Engineer: What surface of the target does the binder cover?

Analyst: The target is a BrnT family toxin from Dyadobacter. The binder, a nanobody, covers its N-terminus, a helix bearing aromatic and acidic side chains, and neighbouring loops. All structures and binding outcomes here are computed, not measured.

Engineer: The target sequence is: MIEFEWDQNNIKHVCDDYPERGNTVFGVESVFYDPDFLVTSKRLIRGELRYYAVGVNSLEMVKAVVYTISGTKVRPISCWPANKQTKRYYYENRKN

The starting binder, numbered sequentially rather than by an antibody scheme, is: QVQLVESGGGLVQAGGSLRLSCAASGSTFNTIKMGWYRQAPGKQRELVATIYSRGQINYADSVKGRFTISRDNAKNTVYLQMNSLKPEDTAVYYCRHIRLEGLRASAYWGQGTQVTVSS

In silico complex, binder last:
């Protein structure tokens, strides 16, 4: 089981601040359960390693996510609809 | 290793009903998502319905209101009740499980069961 870290700060940023994105906690977590989940880059931001990735959510929508690893837990930072280039990259690398 | 076995397919007249079953054998406790996909000759495999272990359900628009996905956790079995069948529903129907092994999700597919809807 993937363990996720959620607190008031990242729930607010990921889900509440962008209501047009329609993110829910479950919907964001579901992206990480995609067998074709694909890390696209890593960036060091203020001493914290952030991962950029793409996958499909529970509604089969292609999403871009940013997250960090906090101990053994995944901490989501952002989630948004993938653009056309990112969708193409995802489908070109899909194996499952 | 998990094996998935579909059953319940066959020939049925338009307007009829079928119930598909997908039984999982072997160790199954890490399954997080189960679903049905279908593939007609010359077409790409497409989503029909999915259900997460946490209970969330999703349907393709083409089957909403006609098909119902459900599960029996005691039997490790997922079902697809297909009502008001149309010739367009003719396809091989595949069961799929997504299992979480550590931090990695893996897909497991059944071999498929043929559904043929005649007019």
């Amino acid at each position: 089981m993937i363990e996720f870290e959620w607190d008031q700060n990242n729930i607010k940023h990921v889900c509440d601040d962008y209501p047009e994105r329609g993110n829910t906690v479950f919907g964001v977590e579901s992206v990480f359960y995609d067998p074709d989940f694909l890390v696209t880059s890593k960036r060091l931001i203020r001493g914290e390693l952030r991962y950029y990735a793409v996958g499909v959510n529970s509604l089969e929508m292609v999403k871009a996510v940013v997250y960090t690893i906090s101990g053994t837990k995944v901490r989501p930072i952002s989630c948004w609809p993938a653009n056309k280039q990112t969708k193409r990259y995802y489908y070109e690398n899909r194996k499952n | 290793q998990v094996q998935l076995v579909e059953s319940g397919g066959g020939l049925v007249q338009a307007g009829g009903s079928l119930r598909l079953s997908c039984a999982a054998s072997g160790s199954t406790f890490n399954t997080i998502k189960m679903g049905w996909y279908r593939q007609a000759p010359g077409k790409q495999r497409e989503l029909v319905a999915t259900i997460y272990s946490r209970g969330q359900i999703n349907y393709a628009d083409s089957v909403k209101g006609r098909f119902t996905i459900s599960r029996d956790n005691a039997k490790n079995t997922v079902y697809l009740q297909m009502n008001s069948l149309k010739p367009e529903d003719t396809a091989v129907y595949y069961c799929r499980h997504i299992r979480l092994e550590g931090l990695r999700a893996s897909a497991y597919w059944g071999q498929g069961t043929q559904v043929t809807v005649s007019s």

One candidate changes tyrosine 52 to tryptophan and serine 106 to leucine. In CDR2, Tyr52 rests against target Phe26, Ser30 and Ser58; in CDR3, Ser106 grazes target Pro35. Would binding get stronger?

Analyst: Yes, it is predicted to, and both changes carry forward. Trp52 keeps those contacts and donates a hydrogen bond to the backbone of target Ser58, which binder Gln56 now also engages. Leu106 stays peripheral, so the tryptophan is the likelier contributor, though it isn't tested alone.

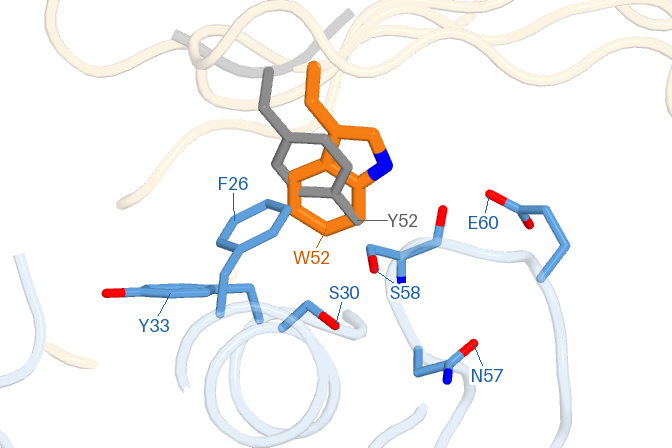
Tyrosine 52 to tryptophan near target Phe26, Ser30 and Ser58, with old side chains gray, new ones orange and target residues blue. Only one of the repeated predictions is pictured each time, with dashes for its possible hydrogen bonds; some don't hold up in repeat predictions, and the text doesn't count them.

Engineer: Next come isoleucine 32 to methionine, in CDR1 against target Tyr33, and alanine 107 to tryptophan, in CDR3 against target Pro35 and Asn96. Is affinity enhanced over the best design so far?

Analyst: No, predicted affinity is greatly diminished, and no reliable complex emerges. Tryptophan may be too bulky for the alanine's site, but either change could be responsible.

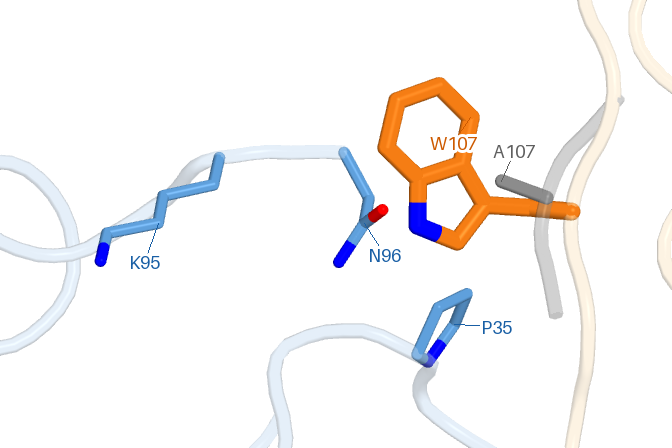
Alanine 107 to tryptophan, overlaid on the earlier pose beside target Pro35, Lys95 and Asn96.

Engineer: Take isoleucine 32 to lysine, with threonine 50 to asparagine and asparagine 58 to tyrosine in CDR2. Ile32 meets target Tyr33, Thr50 brushes target Glu60, and Asn58 contacts Glu60 and hydrogen-bonds to the target's Ser58 backbone. Is this a poorer binder?

Analyst: Yes, it is modelled as poorer. Lys32 still meets Tyr33, Asn50 bonds to Glu60, and Tyr58 lies against target Leu59 and Glu60. However, binder positions 56 and 58 both lose their bonds to the Ser58 backbone, which may outweigh the gain.

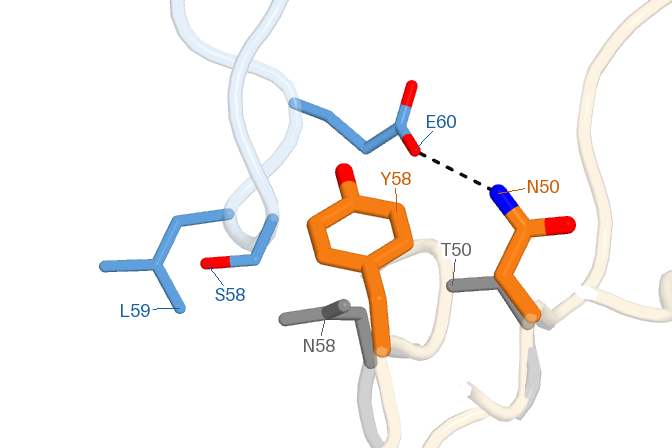
Asparagine 58 to tyrosine and threonine 50 to asparagine, with target Ser58, Leu59 and Glu60.

Engineer: Consider lysine 33 to phenylalanine and glutamine 56 to asparagine. In CDR1, Lys33 forms a salt bridge with target Glu60; Gln56 touches target Phe26 and bonds to target Ser58. Would swapping these in improve our hit?

Analyst: No, a large setback is predicted, with no dependable pose. Phenylalanine cannot pair with Glu60's charge, and the shorter asparagine may not reach its partners.

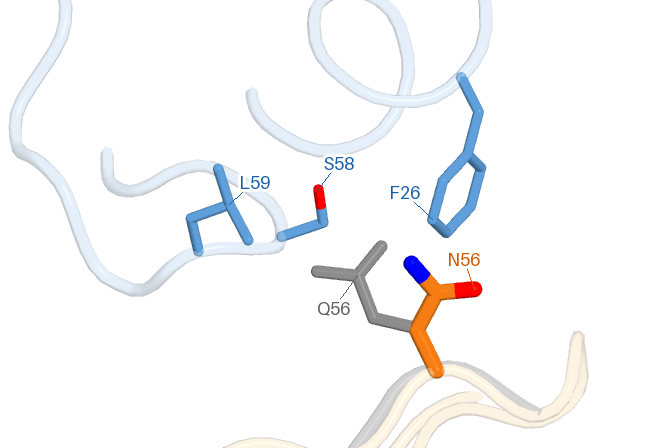
Glutamine 56 to asparagine, overlaid on the earlier pose near target Phe26, Ser58 and Leu59.

Engineer: What about tryptophan 52 to valine and leucine 100 to tyrosine? Trp52 spans target Phe26, Ser30 and Ser58, while Leu100 in CDR3 meets target Met1 and Tyr33. Does this gain binding?

Analyst: No, it loses heavily in the predictions and finds no convincing placement. Valine lacks the indole's broad face and hydrogen-bond donor, and tyrosine may crowd the target's N-terminus.

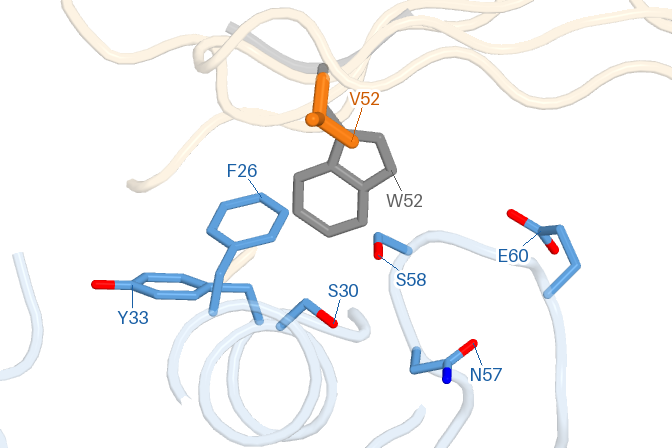
Tryptophan 52 to valine, with target Phe26, Ser30, Tyr33 and Ser58.

Engineer: Suppose we change leucine 100 to glycine and leucine 106 to serine. The first contacts target Met1 and Tyr33; the second skims target Pro35. Would binding strengthen?

Analyst: No, it is expected to weaken instead. Gly100 hardly reaches either partner, Ser106 stays marginal, and binder Leu103 loses target Ile2. Glycine may remove useful packing and loosen the loop.

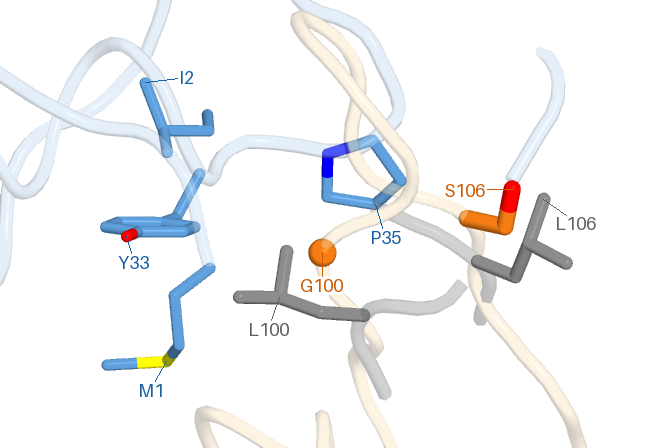
Leucine 100 to glycine and leucine 106 to serine, with target Met1, Ile2, Tyr33 and Pro35.

Engineer: Within CDR3, take isoleucine 98 to lysine, leucine 100 to isoleucine and leucine 103 to glutamine. Respectively, they touch the target at Pro35, at Met1 and Tyr33, and at Ile2. Is affinity enhanced?

Analyst: No, computed affinity is sharply diminished, and the docking is uncertain. Two nonpolar contact residues turn polar, which probably suits this hydrophobic patch badly.

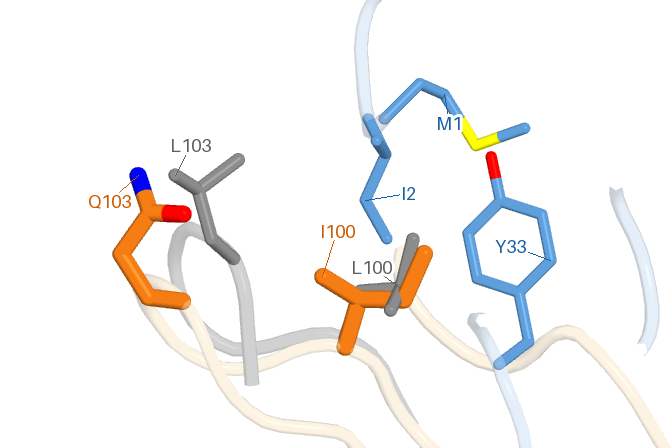
Leucine 100 to isoleucine and leucine 103 to glutamine, overlaid on the earlier pose near target Met1, Ile2 and Tyr33.

Engineer: Now threonine 50 to serine and asparagine 58 to leucine. Both touch target Glu60, Thr50 only faintly, and Asn58 bonds to the target's Ser58 backbone. Is this binder poorer?

Analyst: No, it is predicted to be equivalent, so it isn't kept. Ser50 makes no lasting contact, and Leu58 settles against target Leu59. That nonpolar contact may offset the hydrogen bonds lost at binder positions 56 and 58.

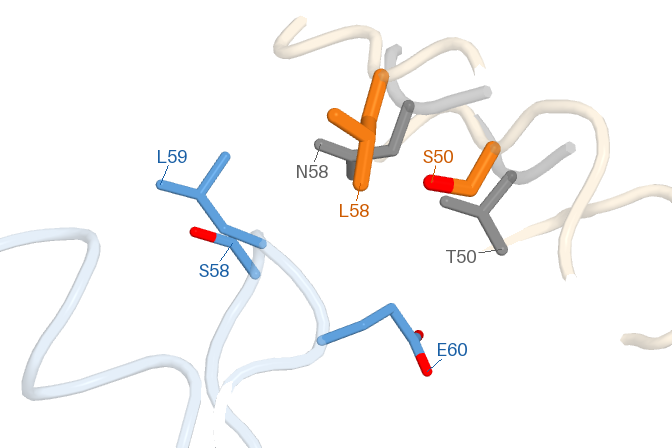
Asparagine 58 to leucine and threonine 50 to serine, with target Ser58, Leu59 and Glu60.

Engineer: Would lysine 33 to arginine with asparagine 58 to threonine be an improvement? Lys33 pairs with target Glu60, and Asn58 contacts target Ser58 and Glu60.

Analyst: No, the prediction is a lateral move, also not kept. Arg33 forms no salt bridge, but the binder's framework Tyr37 now hydrogen-bonds to Glu60, and Thr58 meets target Leu59. Glu60 apparently accepts a different partner.

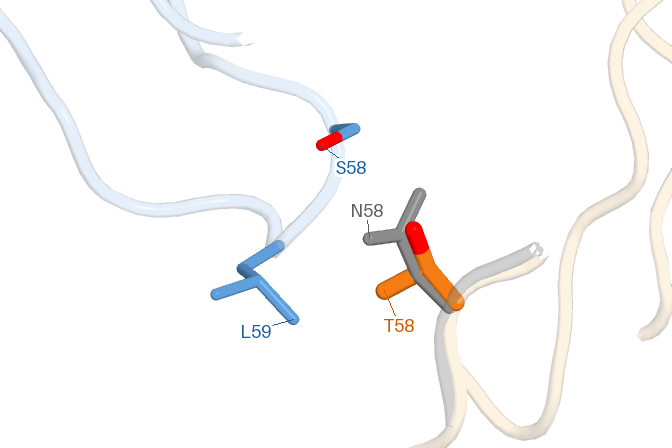
Asparagine 58 to threonine by target Ser58 and Leu59, with the old binder overlaid on the new pose.

Engineer: Consider arginine 54 to tyrosine, leucine 100 to lysine and leucine 106 to alanine. Arg54 in CDR2 touches target Phe26 and forms a salt bridge with target Glu29. Leu100 meets target Met1 and Tyr33, and Leu106 grazes target Pro35. Is binding gained?

Analyst: No, a large loss is computed. Tyr54 keeps Phe26 but not the salt bridge, Lys100 loses Tyr33, and Ala106 stays marginal. Losing a charge pair while putting a charge on a nonpolar patch plausibly explains it.

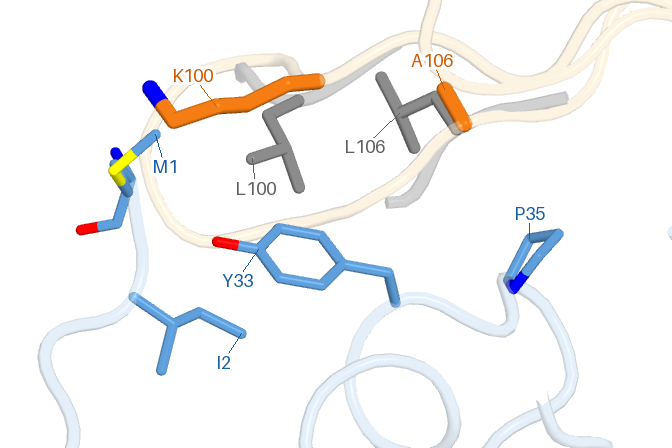
Leucine 100 to lysine and leucine 106 to alanine, with target Met1, Ile2, Tyr33 and Pro35.

Engineer: Take asparagine 58 to phenylalanine and alanine 105 to valine. Asn58 contacts target Ser58 and Glu60; Ala105 in CDR3 sits against target Tyr33 and Pro35. Would binding get stronger?

Analyst: Yes, stronger binding is predicted, making this the best design so far. Phe58 reaches target Phe26, Ser58 and Leu59, Val105 keeps the alanine's partners, and binder Tyr37 bonds to Glu60. Extra nonpolar packing from either change seems to outweigh the lost hydrogen bonds to Ser58.

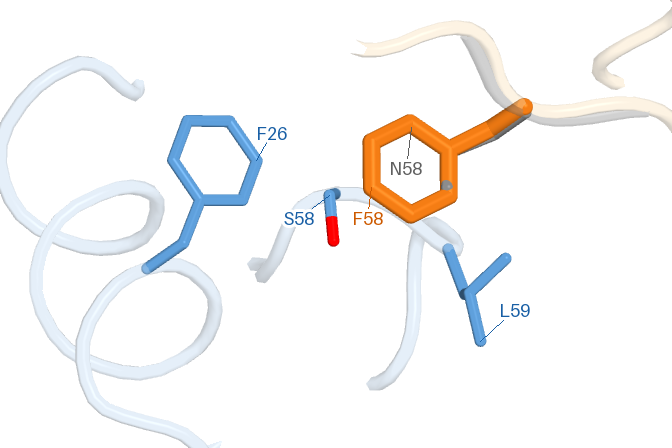
Asparagine 58 to phenylalanine by target Phe26, Ser58 and Leu59, with the old binder overlaid on the new pose.

Engineer: Next are isoleucine 32 to valine, leucine 100 to alanine and leucine 106 to threonine. Ile32 touches target Tyr33, Leu100 now meets target Met1 and Ile2, and Leu106 skims target Pro35. Is affinity enhanced?

Analyst: Yes, modelled affinity is enhanced, and all three carry forward. Val32 adds Met1, while Ala100 touches Tyr33 and forms a backbone-to-backbone hydrogen bond with Met1. Binder Leu103 regains Ile2, and Thr106 remains peripheral. Smaller side chains may let the target's N-terminus nestle closer.

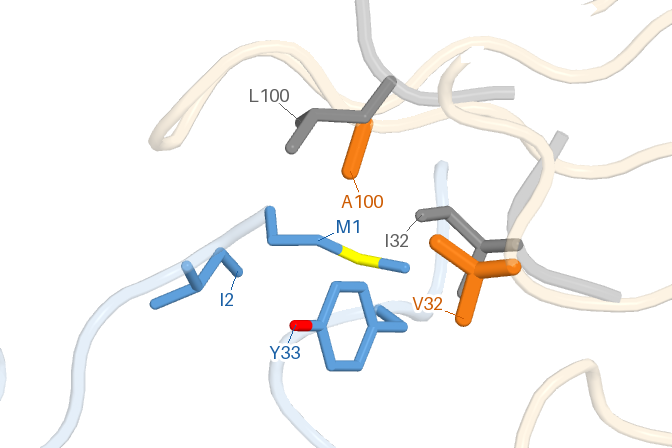
Leucine 100 to alanine and isoleucine 32 to valine, with target Met1, Ile2 and Tyr33.

Engineer: What of isoleucine 98 to leucine and alanine 100 to valine? Ile98 rests on target Pro35; Ala100 bonds to target Met1 and touches target Tyr33. Is that a poorer binder?

Analyst: Yes, poorer in the predictions. Leu98 keeps Pro35 and Val100 touches both partners, but the backbone bond disappears, and binder Phe58 loses target Phe26 and Ser58. Valine's branching may prevent a close approach.

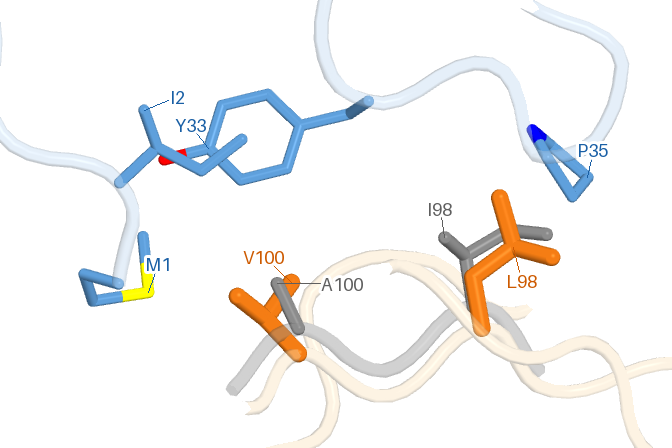
Alanine 100 to valine and isoleucine 98 to leucine, with target Met1, Ile2, Tyr33 and Pro35.

Engineer: Would arginine 54 to lysine with glutamate 101 to leucine improve our hit? Arg54 engages target Phe26 and Glu29, while Glu101 in CDR3 has no persistent contact.

Analyst: No, predicted binding is comparable, so neither is kept. Lys54 loses Phe26 but preserves the salt bridge, suggesting that the charge matters most. Leu101 makes no stable contact either.

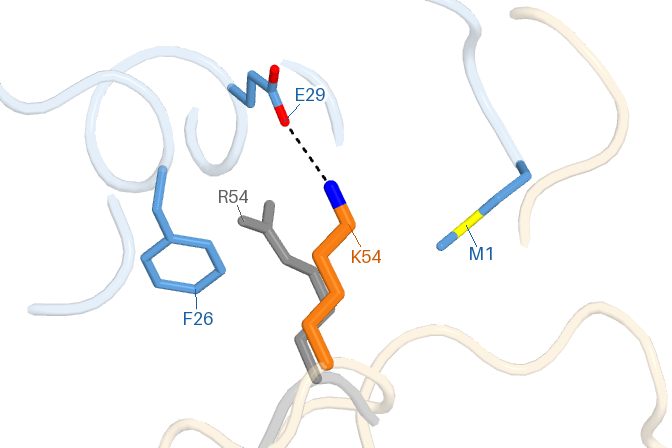
Arginine 54 to lysine, with target Met1, Phe26 and Glu29.

Engineer: Consider phenylalanine 58 to tyrosine and arginine 96 to tyrosine. Phe58 contacts target Phe26, Ser58 and Leu59; Arg96 in CDR3 brushes target Pro35 and Asn96. Does this gain binding?

Analyst: No, it is expected to lose binding. Tyr58 retains only Leu59, and Tyr96 holds no contact. The added hydroxyl may keep the ring from seating against Phe26.

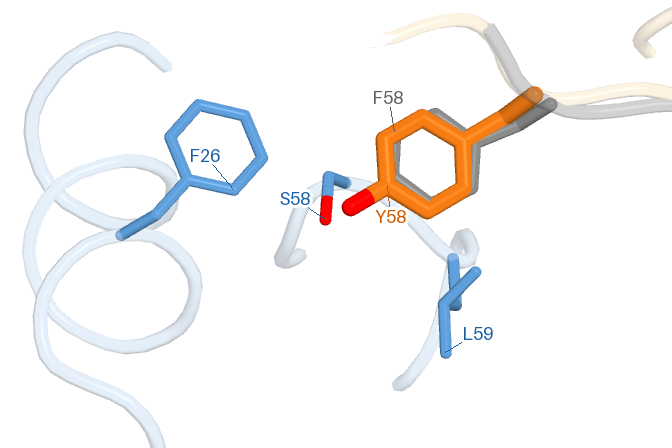
Phenylalanine 58 to tyrosine, with target Phe26, Ser58 and Leu59.

Engineer: Take methionine 34 to arginine, serine 53 to isoleucine and alanine 107 to proline. Met34 in CDR1 has no steady partner, Ser53 in CDR2 grazes target Met1, and Ala107 meets target Pro35. Would binding strengthen?

Analyst: No, predicted binding stays about the same, so these aren't kept. Arg34 finds no partner, Ile53 rests against Met1, and Pro107 adds target Asn96. The contacts don't explain why these additions bring no benefit.

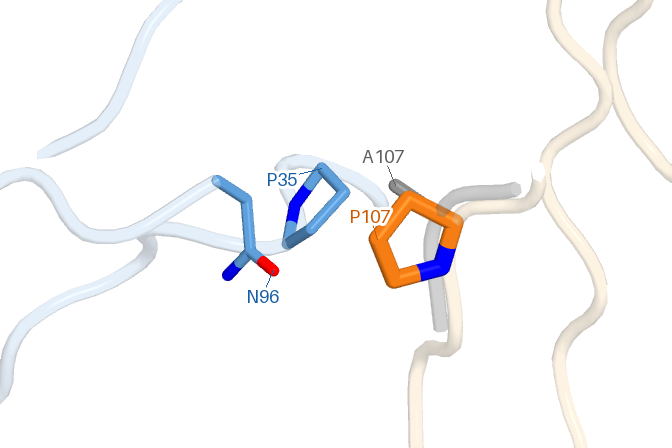
Alanine 107 to proline, with target Pro35 and Asn96.

Engineer: Which design is best overall?

Analyst: The one carrying Val32, Trp52, Phe58, Ala100, Val105 and Thr106. It has a confidently modelled interface and is predicted to bind far better than the start. Its sequence is: QVQLVESGGGLVQAGGSLRLSCAASGSTFNTVKMGWYRQAPGKQRELVATIWSRGQIFYADSVKGRFTISRDNAKNTVYLQMNSLKPEDTAVYYCRHIRAEGLRVTAYWGQGTQVTVSS

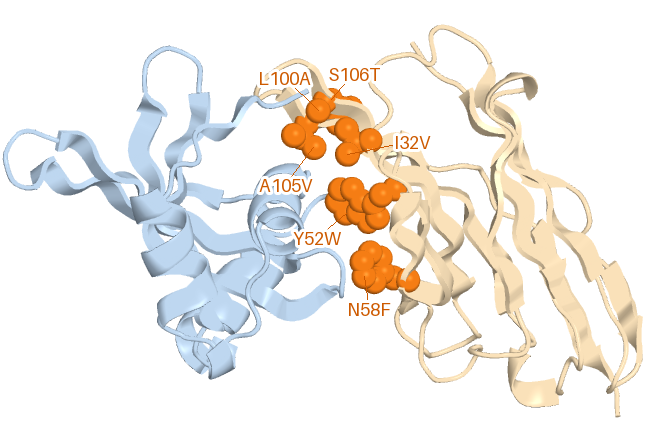
The final complex, with the target pale blue, the binder pale orange and side chains that differ from the start as orange spheres.

Engineer: So what does this target want from a binder?

Analyst: The predictions favor aromatic packing around target Phe26, from binder Trp52 and Phe58. They favor a positive charge at binder position 54 for target Glu29, and a polar partner, such as binder Tyr37, for target Glu60. Over target Met1, Ile2, Tyr33 and Pro35, they favor aliphatic side chains: Val32, Ile98, Leu103, Val105, and small alanines at 100 and 107.

They argue against valine at binder position 52, tyrosine at 58, tryptophan at 107, glycine or bulk at 100, and polar or charged replacements on that aliphatic face. Every candidate combines changes, so these preferences for single positions remain inferences.